User: The target is the transcriptional activator HlyU from Alphaproteobacteria.

Target sequence: MSLFSKLFGGGGGGKSAAPQPVEYNGFHIIPEPMGADGGFRLAARIEREVNGETRSHHLIRADVIRDKAEAEKAAIEKAKQMIDQQGERIFD

Starting binder: SDNEVIGRLRLNGQNYLLTKAGLRPASAEAFAKEPDAKLVKDPQFVRILMKMSPKEQVKTFRDYIQ

Modelled complex:
């Protein structure tokens, strides 16, 4: 069963479930898989609230994975690696 | 420097150079002057990059080519 609320209104056919955001070390990771030839491109938005302002970075990779859920998982793992390596410099 | 070419991109036959000032259209001659700059021809990526601010374009491009 899908556990997700909508993305961009959530009404787009059988893919209406929005990916679940992940909290990691004070960051929010929002997977944003992108339809591409052969599957889904790894992408995520990485956000952090600092002094009441949301800072945001759009992670987009060359990688394409056939399965949408696997692409989401891979984007989250890559985002976690970047957060570990860069911390808040990810927004620089 | 702010004028340093960070990358080369192509979409639908149109060439672009990326610097800290962002994407700008470029001629084939301009491309030939930057043989060591990474060339990206992924149409979906280029279209997304074109919608971003110059600062975001640079960061996103560098993430893409790692």

All structures and changes in binding here are predicted, not measured.

With the binder mutation Q to Y at position 44, is binding tightened or loosened?

Expert: Loosened, by the prediction. In helix 2, Q44 touches target M34 and hydrogen-bonds to target R41 and the G35 backbone. Tyrosine probably cannot reproduce those bonds, and the mutant has no reliable placement.

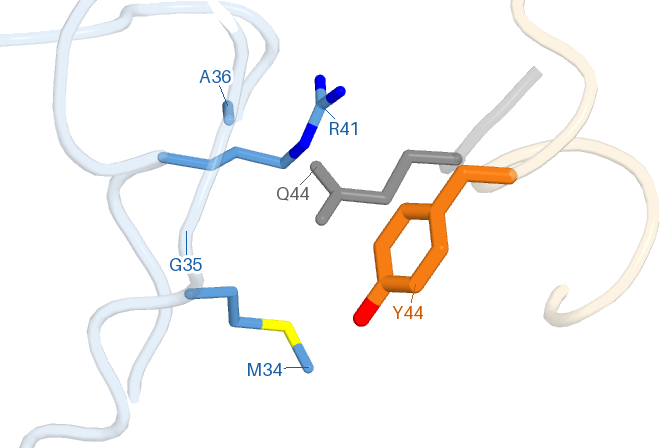
Q to Y at position 44, with the old side chain gray, the new orange, and target M34, G35, A36 and R41 blue. In every panel, a dashed line is a polar contact in that particular model; the text follows the consensus of the predictions, so the two can differ.

User: Any binding penalty from D to G at position 42, M to V at 52 and D to V at 63?

Expert: Yes, a large predicted penalty. Originally, D42 forms a salt bridge with target R41, M52 grazes target H58 and I60, and D63 hydrogen-bonds to target H57. The mutant's pose is uncertain, and no single mutation can be blamed.

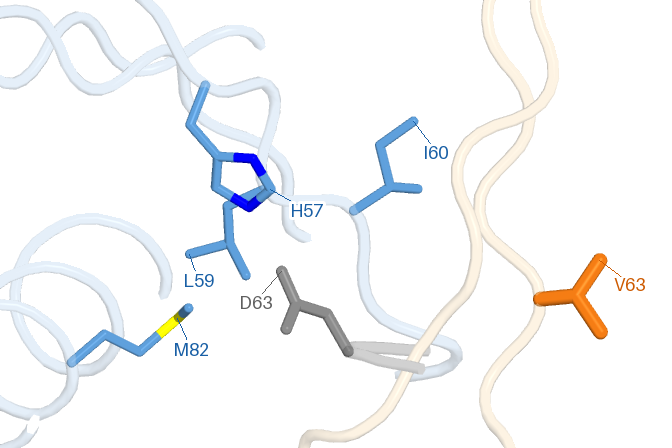
D to V at position 63, overlaid on the earlier pose beside target H57, L59, I60 and M82.

User: Is binding lower or higher after D to T at position 63?

Expert: Higher, as modelled, so this becomes the incumbent. In helix 3, T63 keeps aspartate's bond to target H57 and contacts with L59 and M82, adding a backbone hydrogen bond to target R61. Binder Y64 also reaches target I60. Threonine's hydroxyl and methyl may suit this partly greasy patch.

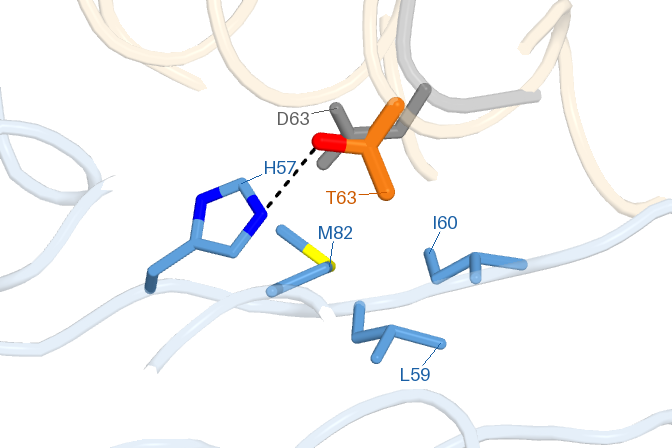
D to T at position 63, beside target H57, L59, I60 and M82.

User: Is D to H at position 42 an improvement or a regression over the incumbent?

Expert: A large regression in predicted binding. This loop residue loses the negative charge that pairs with target R41, which probably explains why no convincing complex emerges.

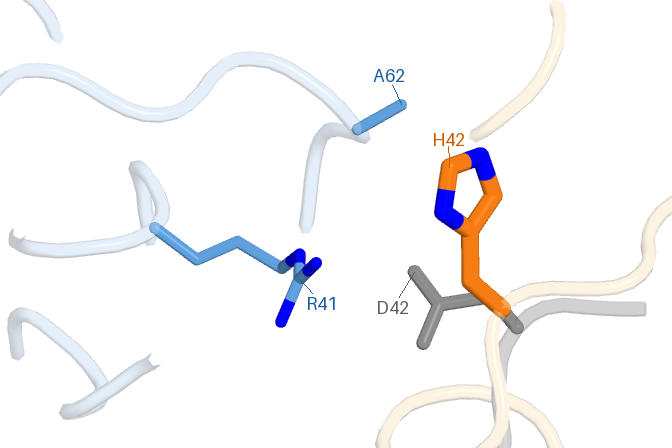
D to H at position 42, beside target R41 and A62.

User: With N to K at position 12, P to A at 43 and T to V at 60, is binding tightened or loosened?

Expert: Tightened, by the prediction, and all three carry forward. Positions 12 and 43 make no lasting target contact before or after. In helix 3, V60 rests against target I60 as threonine does, plausibly a better hydrophobic match. Binder Q44 shifts its packing from target M34 to R41.

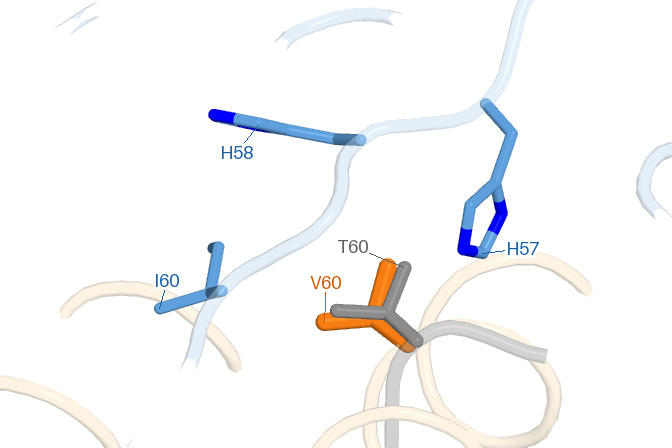
T to V at position 60, beside target H57, H58 and I60.

User: Any penalty from K to E at position 59, V to R at 60 and Q to T at 66?

Expert: Yes, a heavy one is predicted. In the incumbent, K59 bonds to the target's F91 backbone and touches D92, V60 meets target I60, and Q66 makes a backbone bond to target R61. The mutant cannot be placed reliably, perhaps because it puts acid beside acid and charge against a hydrophobic residue.

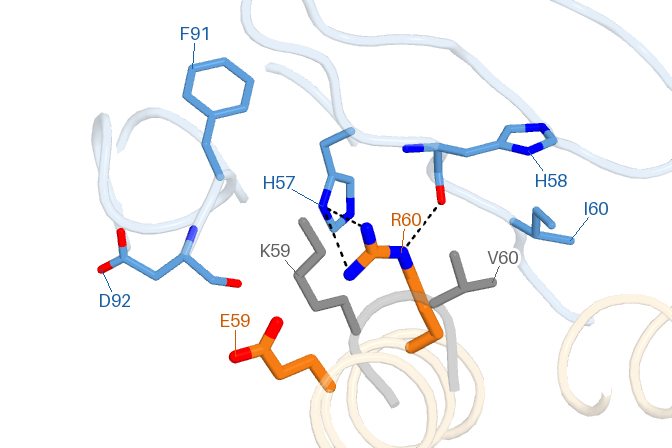
V to R at position 60 and K to E at 59, beside target H57, I60, F91 and D92.

User: Is binding lower or higher after K to N at position 12, Q to E at 44 and T to D at 63?

Expert: Much lower, as computed. Position 12 stays out of contact. E44 forms a salt bridge with target R41 but loses the bond to the G35 backbone, probably for lack of glutamine's amide donor. D63 still bonds to target H57 but leans on L59 instead. The mutations' separate effects are unresolved here.

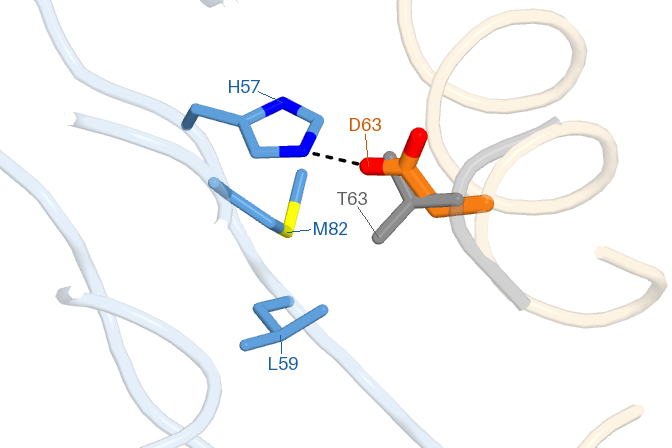
T to D at position 63, beside target H57, L59 and M82.

User: Is A to L at position 37 an improvement or a regression?

Expert: A large predicted improvement, making this the incumbent. Neither residue at this loop position steadily touches the target, although binder Q66 gains contact with target M82. Leucine might stabilize the binder's own fold, but the contacts do not explain so large a gain.

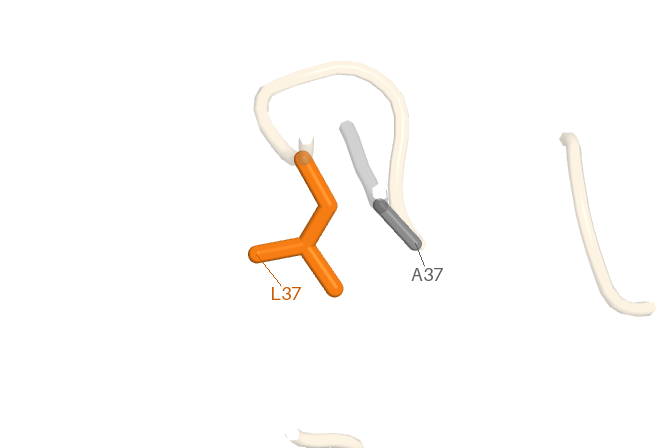
A to L at position 37, with no target residue close enough to draw.

User: With A to R at position 32, V to A at 60 and T to Q at 63, is binding tightened or loosened?

Expert: Greatly loosened, by the prediction. Position 32, in helix 1, remains off the interface. A60 only brushes target I60, which valine sits against, and Q63 keeps target R61 and M82 but loses H57. Either loss could contribute.

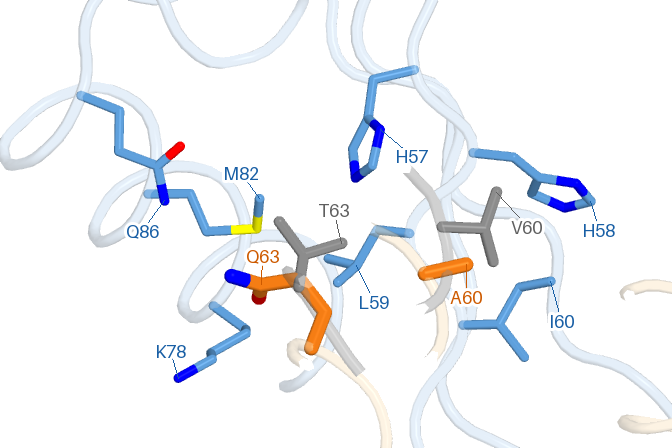
T to Q at position 63 and V to A at 60, beside target H57, L59, I60 and M82.

User: Any penalty from T to D at position 63 alone?

Expert: Yes, a large computed penalty. D63 keeps the bonds to target H57 and R61, but trades packing against H57 for L59. Binder Y64 loses its backbone bond to target R61, and binder Q66 leaves target M82. Hydrogen bonding at position 63 is apparently not enough.

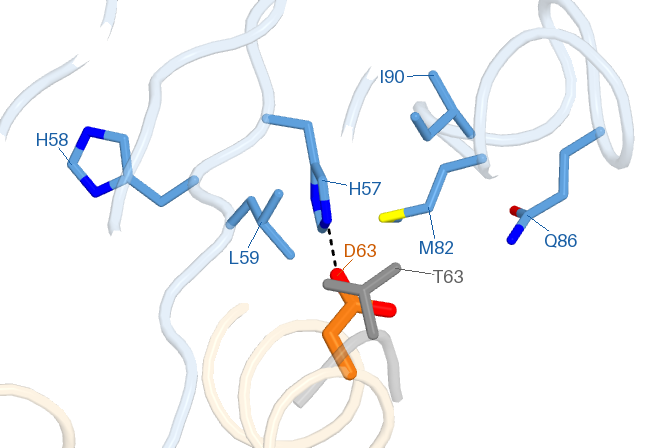
T to D at position 63, beside target H57, L59, M82 and Q86.

User: Is binding lower or higher after V to T at position 60?

Expert: Much lower, as modelled. Both residues touch target I60, but neighbouring contacts rearrange: binder I48 gains target I60, while binder T63 stops packing against target H57. Threonine has nearly valine's shape, so its polar hydroxyl is the likely liability.

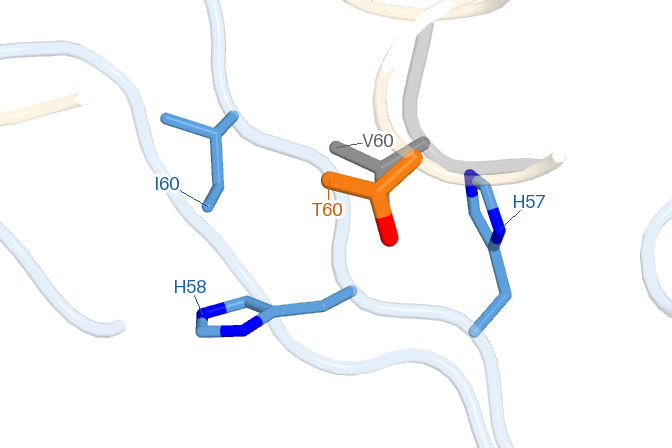
V to T at position 60, beside target H57, H58 and I60.

User: Is Y to F at position 64 an improvement or a regression?

Expert: A large regression in expected binding. This helix 3 ring still lies against target R61 and A62 and now reaches I60, but the backbone bond to R61 disappears. Tyrosine's hydroxyl may help position the ring, though the contacts show no direct role for it.

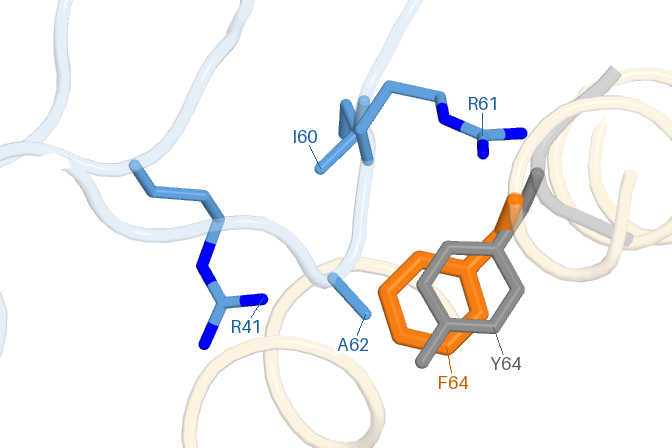
Y to F at position 64, beside target R41, I60, R61 and A62.

User: With K to M at position 59, T to Y at 63 and Y to E at 64, is binding tightened or loosened?

Expert: Sharply loosened, by the prediction, with no dependable pose. The mutant removes the amine near target F91 and D92, adds bulk near target H57 and M82, and removes the ring against target R61 and A62. Any of these could be responsible.

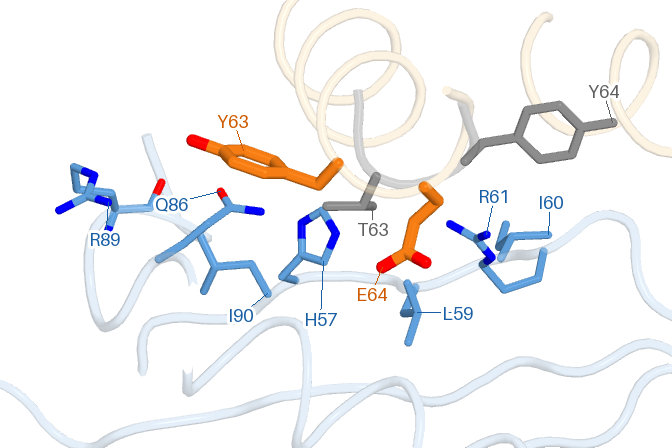
T to Y at position 63 and Y to E at 64, overlaid on the earlier pose beside target H57, L59, I60 and R61.

User: Any penalty from K to S at position 59?

Expert: Yes, a severe one is predicted, and the mutant's placement is uncertain. Serine is probably too short to reach the target's F91 backbone from helix 3, and it offers no positive charge beside target D92.

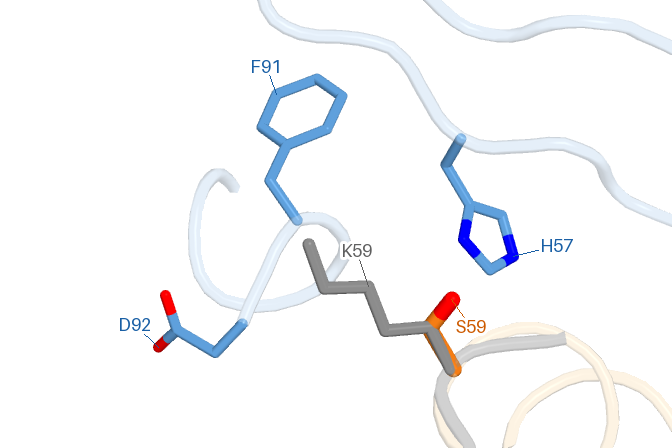
K to S at position 59, overlaid on the earlier pose beside target H57, F91 and D92.

User: Is binding lower or higher after A to S at position 21, R to K at 62 and T to N at 63?

Expert: Far lower, as computed. Positions 21 and 62 have no stable target contact in either design. N63 retains the bonds to target H57 and R61 but no longer nestles against H57. That may matter, though this mutant does not isolate it.

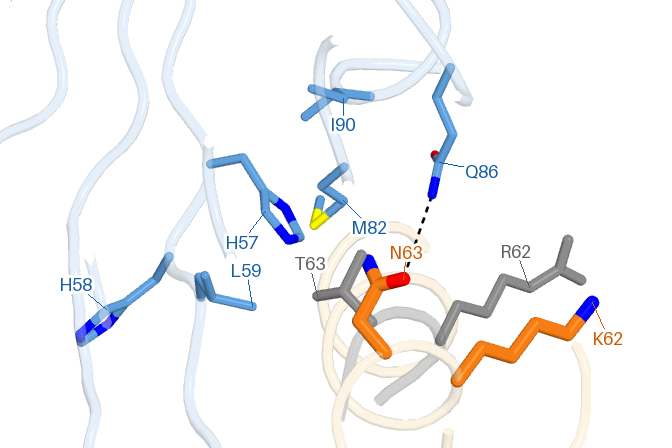
T to N at position 63 and R to K at 62, with target H57, L59, M82 and Q86.

User: Is T to I at position 63 an improvement or a regression?

Expert: A large predicted regression. I63 keeps target M82 and the backbone bond to R61, but loses both the hydrogen bond and the packing with target H57. Isoleucine branches like threonine, which suggests that the missing hydroxyl or the extra bulk is costly.

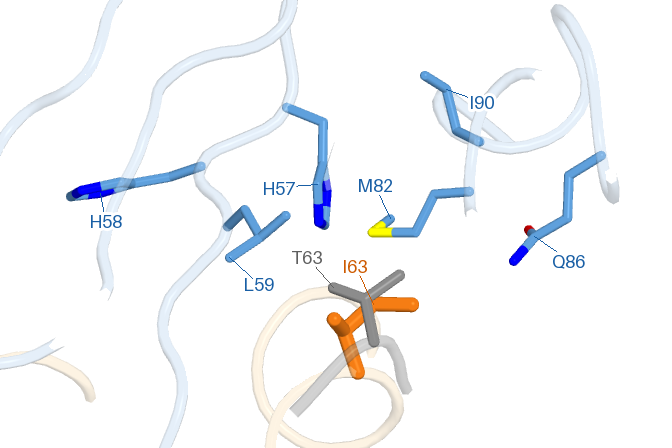
T to I at position 63, beside target H57, L59, M82 and Q86.

User: Which design is best overall?

Expert: The incumbent combining N to K at position 12, A to L at 37, P to A at 43, T to V at 60 and D to T at 63. It is predicted to bind far better than the start, with a confidently modelled interface.

Final binder: SDNEVIGRLRLKGQNYLLTKAGLRPASAEAFAKEPDLKLVKDAQFVRILMKMSPKEQVKVFRTYIQ

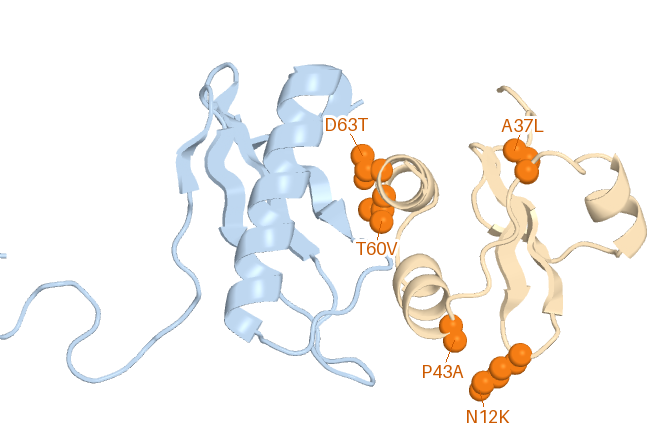
The whole final complex, with the target pale blue, the binder pale orange and the side chains that differ from the start as orange spheres.

User: What does this target want from a binder?

Expert: The predictions favor an acid at binder position 42 for target R41, and glutamine at 44 to link target R41 and the G35 backbone. Binder F45 and I48 cover target I60 and M34, though neither is varied.

Along helix 3, they favor lysine at 59 near target F91 and D92, hydrophobic valine at 60 against target I60, threonine at 63 between target H57 and M82, and tyrosine at 64 against target R61 and A62. Binder Q66 adds contacts with target R61, M82 and Q86. Leucine at 37 is also favored, despite lying off the interface.

They disfavor removing the charges at 42 and 59, placing tyrosine at 44, making 60 polar, putting an acid or a larger hydrophobic residue at 63, and dropping the hydroxyl at 64.